# Substitutions in an antibody against dihydroneopterin triphosphate diphosphatase

Target, dihydroneopterin triphosphate diphosphatase: MSTEPRVGTALIITKNNRVLLMKRKSPHGEGTWSTPGGHLDFGESPEDCAVREAREEVGVQASDVKFRAITNDIFASTGKHYLTIWMETIRFSGEPTINALDEVAAIGWFDWSELPQPLFLPFQNLLAGKCYPLSKEP

Starting antibody Fv, with heavy (HC) and light (LC) chains each numbered sequentially: VH: QVQLQQPGAELVKPGASVKLSCKASGYTFTSNAINWVKQRPGQGLEWIGNVFPRNGDTNYNEKFKNKATLTVDTSSSTAYMQLSSLTSDDSAFYYCVRNEGSKKAYWGQGTLVTVSA VL: EIVMTQAAPSVPVTPGESVSISCRSSKSLLLGFLGVFLNWFLQRPGQSPQLLIYRVSNRASGVPDRFSGSGSETAFTLRTSRVEAEDVGVYYCMQIILSFATFGSGTKLELK

Predicted structure:
Amino acid sequence: MSTEPRVGTALIITKNNRVLLMKRKSPHGEGTWSTPGGHLDFGESPEDCAVREAREEVGVQASDVKFRAITNDIFASTGKHYLTIWMETIRFSGEPTINALDEVAAIGWFDWSELPQPLFLPFQNLLAGKCYPLSKEP
Amino acid sequence: QVQLQQPGAELVKPGASVKLSCKASGYTFTSNAINWVKQRPGQGLEWIGNVFPRNGDTNYNEKFKNKATLTVDTSSSTAYMQLSSLTSDDSAFYYCVRNEGSKKAYWGQGTLVTVSA
Amino acid sequence: EIVMTQAAPSVPVTPGESVSISCRSSKSLLLGFLGVFLNWFLQRPGQSPQLLIYRVSNRASGVPDRFSGSGSETAFTLRTSRVEAEDVGVYYCMQIILSFATFGSGTKLELK
């Protein structure tokens, strides 16, 4: 049995000081809210993964994607361990829609002070500053 | 212009329930949460909870979880708070509040609830 | 749960005096890379609260430049220079993190 950490990406898309979030439908984090994201495929860059997952899940074409942070996410209930590469952009085209009906239960734009609950664990870790680099400078 | 309209007063009896309204105008009602705040006369502000008009999701201050029920009617752009099992401790002003990110806050004028036998 | 404490229930002042009002939180109000989420409100007699300062140090629109805010992750100060009669009222700090809000107990600014 492999004990390797898995790698995923998450894409922070902002517009007018709001973040695009989706409600997860899969067994992993079902019913929790996070950005679009998913597994990093073999040979895929984090930028390409973030763009692909955003298109597949919420139907937007993101561009100018930049690195934000890495969270070390240990899911006690499932025993899973992920490194999540957080990417960000303010540039995208298309209207957000539920594009992967088997993965996304809902979507929306949310103010950072009024996020929906509950949040997916990696997103909780990011917002708690439990991330790399460890600097807290805004 | 953003406005949150609340009735001025409600007189209710102990043990009863009351449903307070907050009618929003001047913005897309589903774009922001509606928060509710309690203030007893001469006292401080207490956050009760909020409701997201898009889907009806709520968050409650634990102190008020069994006292207040927050709902919305998107067809009339109105948020509601029902207060149950009223006692004199529930006599207060109740405000609805819409935040626009961090930069702005829009307050209703408040409804004075008086619980009296 | 985050508890917001304003140790001074009132502060008497003379017109033209500078005054500071303190607020402390029981937990850090830092929201990751987004910064610190602490606001200040003024409630004048008979009125709804008015936003003065958002995110520690930013004045809301229309707020005079004699008001300023500062602070760290858990300790915050609202300052007003050259107090005027219109500044009378109760000042509340407020945190709002992850859609949960908590007000401080309030500090009443009174003219002597």

All structures and binding outcomes here came from computation, and none was measured.

## The heavy-chain loops and their surroundings

HC Asn32Glu with HC Asn59Thr scored level with the starting sequence. In CDR-H1, a hydrogen bond to target Arg18 became a salt bridge, but the new carboxylate sat near target Glu114, where repulsion may have offset the gain. HC Thr59 lay against target Gln117, as the asparagine had. Neither substitution was kept.

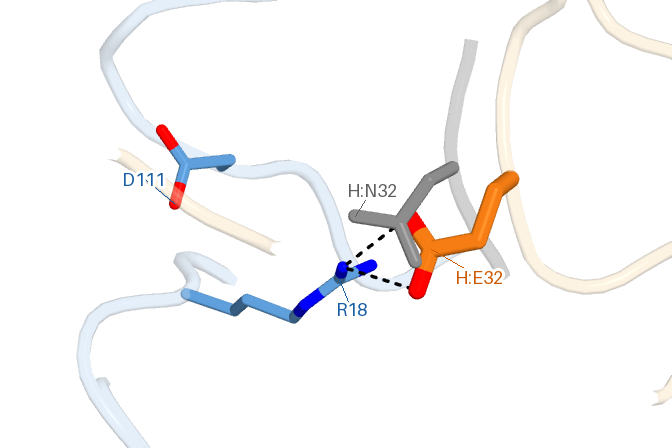
HC Asn32Glu near target Arg18 and Asp111, with the old side chain gray, the new one orange and target residues blue. These views use one predicted model apiece and draw its polar contacts as dashes; the description keeps to bonds found in a majority of the models.

HC Ile34Met with HC Asn55Phe was predicted to stabilize the complex. HC position 34 had no consistent target contact in either form. In CDR-H2, HC Asn55 had only grazed target Trp33, whereas the phenylalanine nestled against target Trp33, Ala106, Ile107 and Phe110. Covering this nonpolar patch was the likeliest source of the gain, and a salt bridge also appeared between HC Asp57 and target Lys23. This variant became the parent sequence.

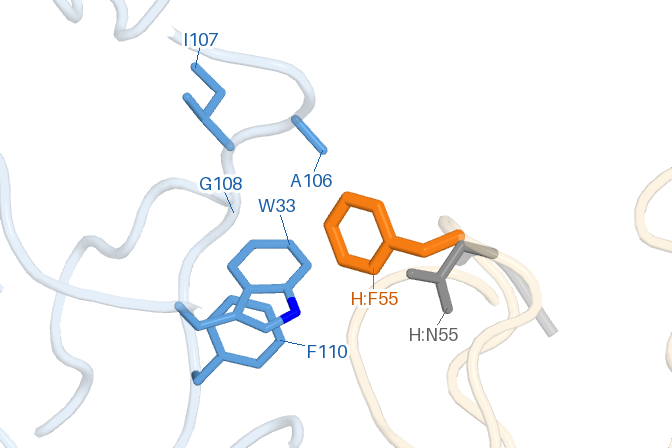
HC Asn55Phe with target Trp33, Ala106, Ile107 and Phe110.

With HC Arg54Leu and LC Phe37His, computed binding went down. HC position 54 stayed at the fringe of target Ile107. In CDR-L1, LC Phe37 had rested on target Trp112 and Ser113, but the smaller, more polar histidine only brushed the serine. That lost packing plausibly contributed, as did the loss of a backbone hydrogen bond from LC Gly32 to target Leu127.

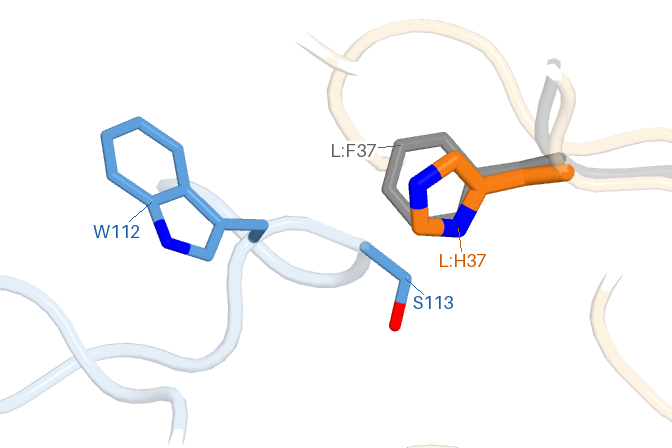
LC Phe37His beside target Trp112 and Ser113.

HC Asn32Tyr with LC Ala101Lys scored above the parent sequence. HC Asn32, by now only skimming target Arg18 and Asp111, gave way to a ring that lay against the arginine. In CDR-L3, the alanine had made no lasting contact, while the long, positive lysine formed a salt bridge with target Glu114. Either could have helped, and both were carried forward.

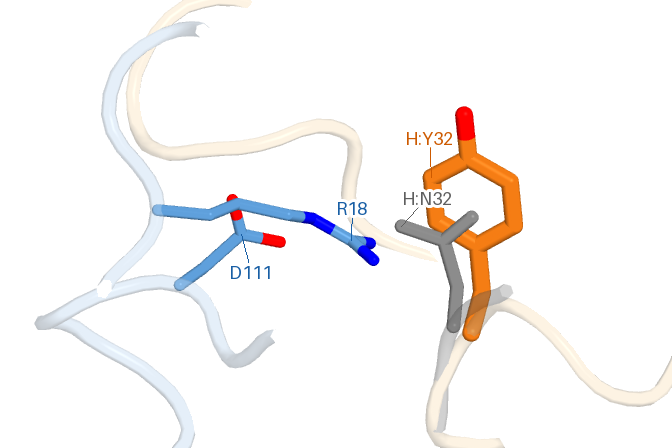
HC Asn32Tyr near target Arg18 and Asp111.

HC Tyr32Pro with HC Phe52Met was predicted to destabilize the complex severely. Proline gave up the packing on target Arg18, and neighboring HC Ser31 lost its backbone hydrogen bond to that residue. In CDR-H2, HC Phe52 had spanned target Phe110, Glu114, Leu115 and Pro116, while methionine reached only Phe110. Removing both broad rings probably cost too much buried surface, and the variant was discarded.

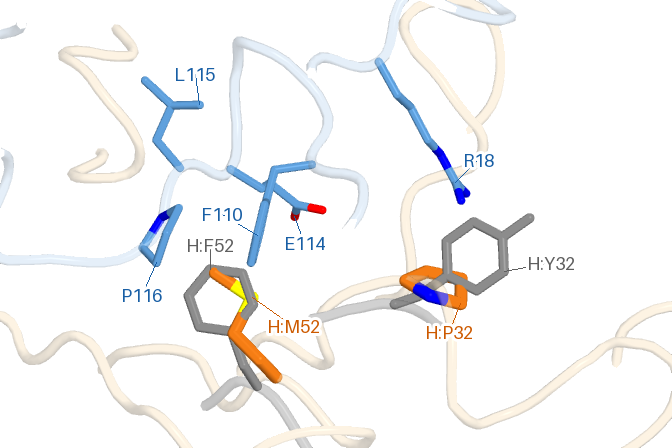
HC Phe52Met and HC Tyr32Pro with target Arg18, Phe110, Glu114, Leu115 and Pro116.

## Around CDR-L1, CDR-L3 and CDR-H3

HC Ser31Ala with LC Phe33Tyr left computed binding essentially unchanged. HC position 31 bonded to target Arg18 through its backbone, so the serine hydroxyl appeared dispensable. In CDR-L1, LC Phe33 had sat among target Ile12, Arg68, Trp112 and Leu126, and tyrosine retained all but Trp112. The parent sequence stood.

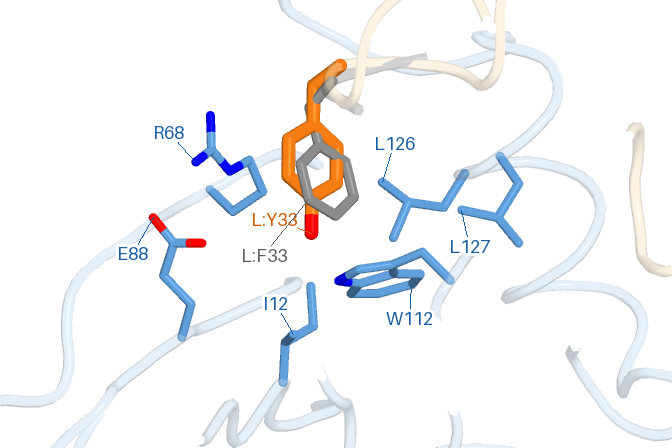
LC Phe33Tyr among target Ile12, Arg68, Trp112 and Leu126.

The combination of HC Ala33Ser, LC Leu98Arg and LC Phe100Trp was computed to be unfavorable. The serine gained a hydrogen bond to target Glu114, which alanine had hardly reached. However, LC Leu98 had touched target Leu119 and Leu127 and bonded to target Gln117 through its backbone, and LC Phe100 had leaned on Gln117. Neither larger replacement held a steady contact, and LC Lys101 lost its salt bridge. The disruption of CDR-L3 apparently outweighed the new bond.

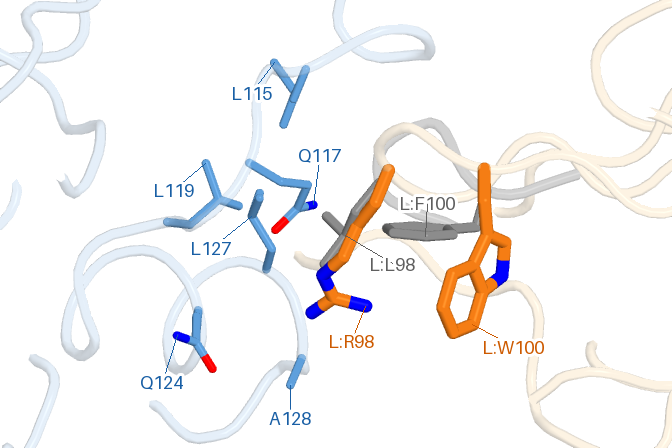
LC Leu98Arg and LC Phe100Trp near target Gln117, Leu119 and Leu127.

A variant carrying LC Phe33Tyr, LC Ser99Arg and LC Lys101Tyr scored far below the parent sequence. LC Tyr33 made the same contacts as when it had been tolerated, which pointed toward CDR-L3. There, LC Ser99 had fitted against target Glu114 and Leu115, but the much longer arginine lay against target Gln117 instead. LC Tyr101 still hydrogen-bonded to target Glu114 and packed against it, but could not pair with its charge.

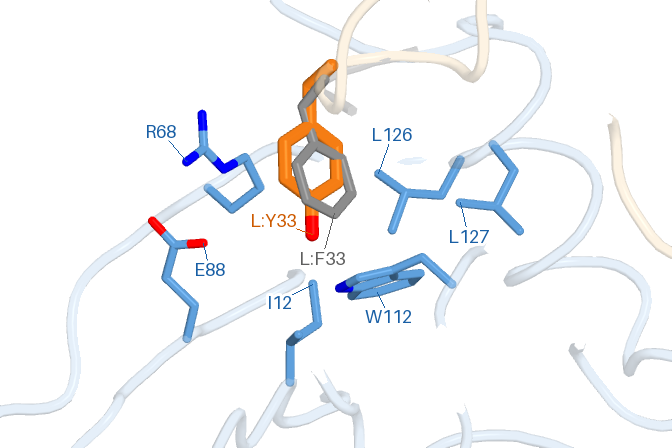
LC Phe33Tyr with target Ile12, Arg68, Trp112 and Leu126.

Computed binding fell with HC Asn99Tyr, HC Gly101His and LC Phe33Gln. In CDR-H3, tyrosine kept the asparagine's packing on target Glu114 but lost its hydrogen bond. Histidine gave up the glycine's backbone bond to target Asp111 for glancing contacts. LC Gln33 bonded to target Arg68 but abandoned the phenylalanine's largely nonpolar packing. Each substitution sacrificed something, so the cost could not be assigned to one.

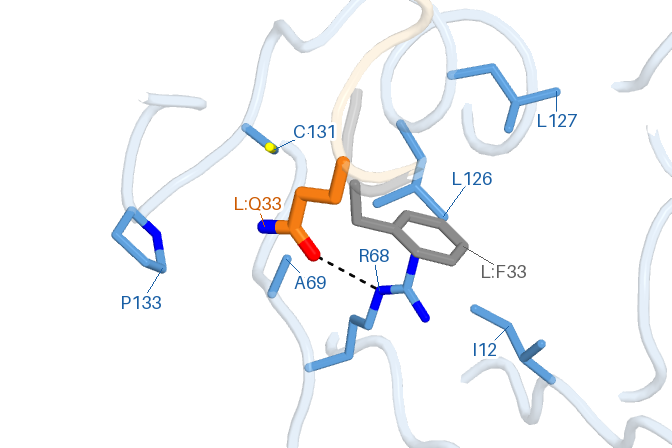
LC Phe33Gln near target Ile12, Arg68 and Leu126.

HC Gly101Ser with HC Ser102Asn was computed to be roughly neutral. Serine hydrogen-bonded to target Asp111 in place of the glycine's backbone bond, suggesting that a small residue could preserve this link. HC position 102 merely shifted its faint contact from target Ser113 to Asp111. The pair was not adopted.

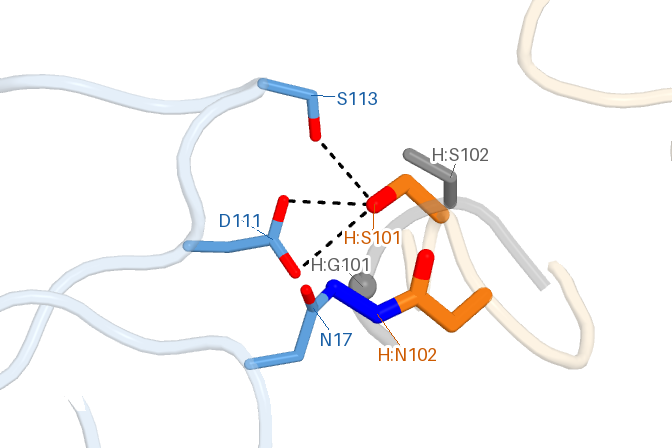
HC Gly101Ser and HC Ser102Asn beside target Asp111 and Ser113.

## The loops facing target residues 114 to 127

LC Leu30Asp with LC Ser99Arg sent computed binding sharply down. LC position 30 had no stable contact before or after, although nearby LC Gly32 lost its backbone bond to target Leu127. The arginine again traded target Glu114 and Leu115 for Gln117. Its presence in another steep decline suggested that LC position 99 had little room, though the aspartate might also have disturbed CDR-L1.

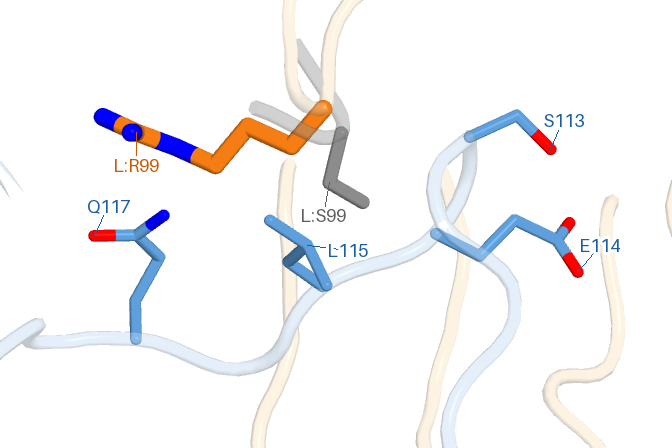
LC Ser99Arg with target Glu114, Leu115 and Gln117.

HC Ala33Arg, HC Asn50Lys and LC Phe33Met together were computed to be highly unfavorable. Both original HC residues had been at the edge of target Glu114, and the methionine replaced a well-packed ring. The variant could not be placed reliably on the target, so no new contacts could explain the result. Extra positive charge near the glutamate was evidently no guarantee of predicted improvement.

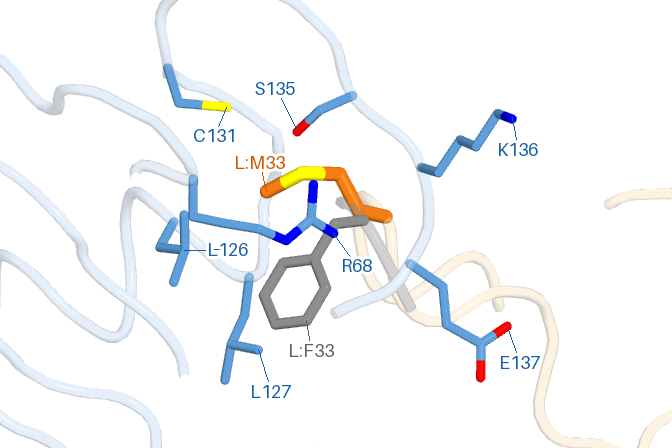
LC Phe33Met with target Arg68, Leu126 and Leu127.

LC Leu31Pro, LC Phe33Trp and LC Ser99Leu were predicted to destabilize the complex greatly. Tryptophan kept the phenylalanine's partners and added target Leu127. Yet the slight contact of LC position 31 moved from target Leu127 to Ser135 and Lys136, and LC Gly32 lost its backbone bond, hinting at a reshaped loop. LC Leu99 touched target Leu115 and Gln117 but left Glu114. The tryptophan's added contact did not rescue this combination.

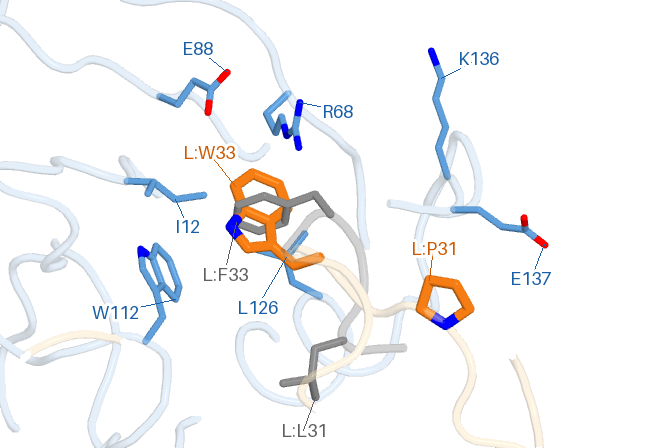
LC Phe33Trp and LC Leu31Pro near target Ile12, Arg68, Trp112, Leu126 and Lys136.

Computed binding went up with HC Arg54Lys, LC Ile97Thr and LC Leu98Val. The lysine hydrogen-bonded to the backbone of target Ile107, which arginine had only skirted. LC position 97 remained without a steady partner. LC Val98 relinquished the leucine's contacts with target Gln117, Leu119 and Leu127, instead packing on target Leu115 and forming backbone-to-backbone bonds with Glu114 and Leu115. LC Ser99 and HC Asn59 also gained hydrogen bonds to target Gln117. The shorter side chain may have let CDR-L3 settle closer, though its effect was not isolated. All three substitutions entered the parent sequence.

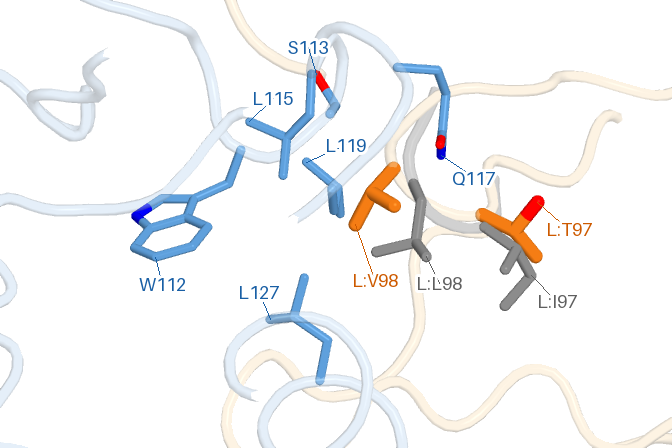
LC Leu98Val and LC Ile97Thr near target Leu115, Gln117, Leu119 and Leu127.

HC Asn59Arg with LC Ser99Ile scored far below the new parent sequence. Both original residues had hydrogen-bonded to target Leu115 and Gln117, whereas their bulkier replacements only pressed against Gln117. LC Val98 also lost its backbone bonds, so this polar network seemed to depend on compact side chains. The pair was dropped.

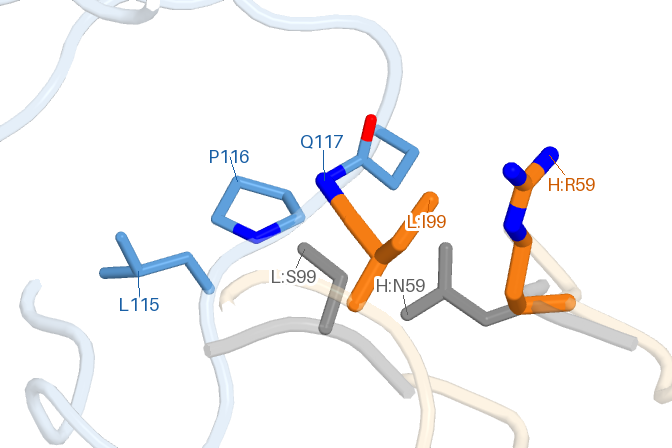
HC Asn59Arg and LC Ser99Ile with target Leu115, Pro116 and Gln117.

## The whole interface

The best design carried HC Asn32Tyr, Ile34Met, Arg54Lys and Asn55Phe, with LC Ile97Thr, Leu98Val and Ala101Lys. It scored far above the starting sequence, with a confidently predicted interface.

Final sequence: VH: QVQLQQPGAELVKPGASVKLSCKASGYTFTSYAMNWVKQRPGQGLEWIGNVFPKFGDTNYNEKFKNKATLTVDTSSSTAYMQLSSLTSDDSAFYYCVRNEGSKKAYWGQGTLVTVSA VL: EIVMTQAAPSVPVTPGESVSISCRSSKSLLLGFLGVFLNWFLQRPGQSPQLLIYRVSNRASGVPDRFSGSGSETAFTLRTSRVEAEDVGVYYCMQITVSFKTFGSGTKLELK

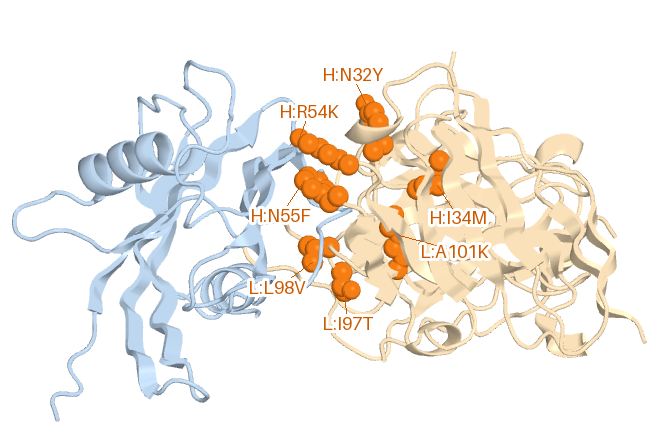
The final complex, with the target pale blue, the binder pale orange and side chains differing from the start as orange spheres.

The predictions favored aromatic rings on the flanks of the site: HC Phe52 and Phe55 around target Phe110, HC Tyr32 on target Arg18, and LC Phe33 and Phe37 around target Trp112. Tyrosine was also tolerated at LC position 33. At the center, they favored surrounding target Glu114 with hydrogen bonds from HC Asn35 and Asn99 and the positive charge of LC Lys101. Compact HC Asn59, LC Val98 and LC Ser99 suited the target's backbone and side chains from Glu114 to Gln117, while a small residue at HC position 101 suited target Asp111. At the rim, HC Lys54 reached the backbone of target Ile107, and HC Asp57 paired with target Lys23.

Although substitutions were always tested in groups, the predictions argued against enlarging LC Ser99, crowding target Glu114 with long side chains, putting proline at HC position 32 or LC position 31, and replacing well-packed rings with smaller or more polar residues.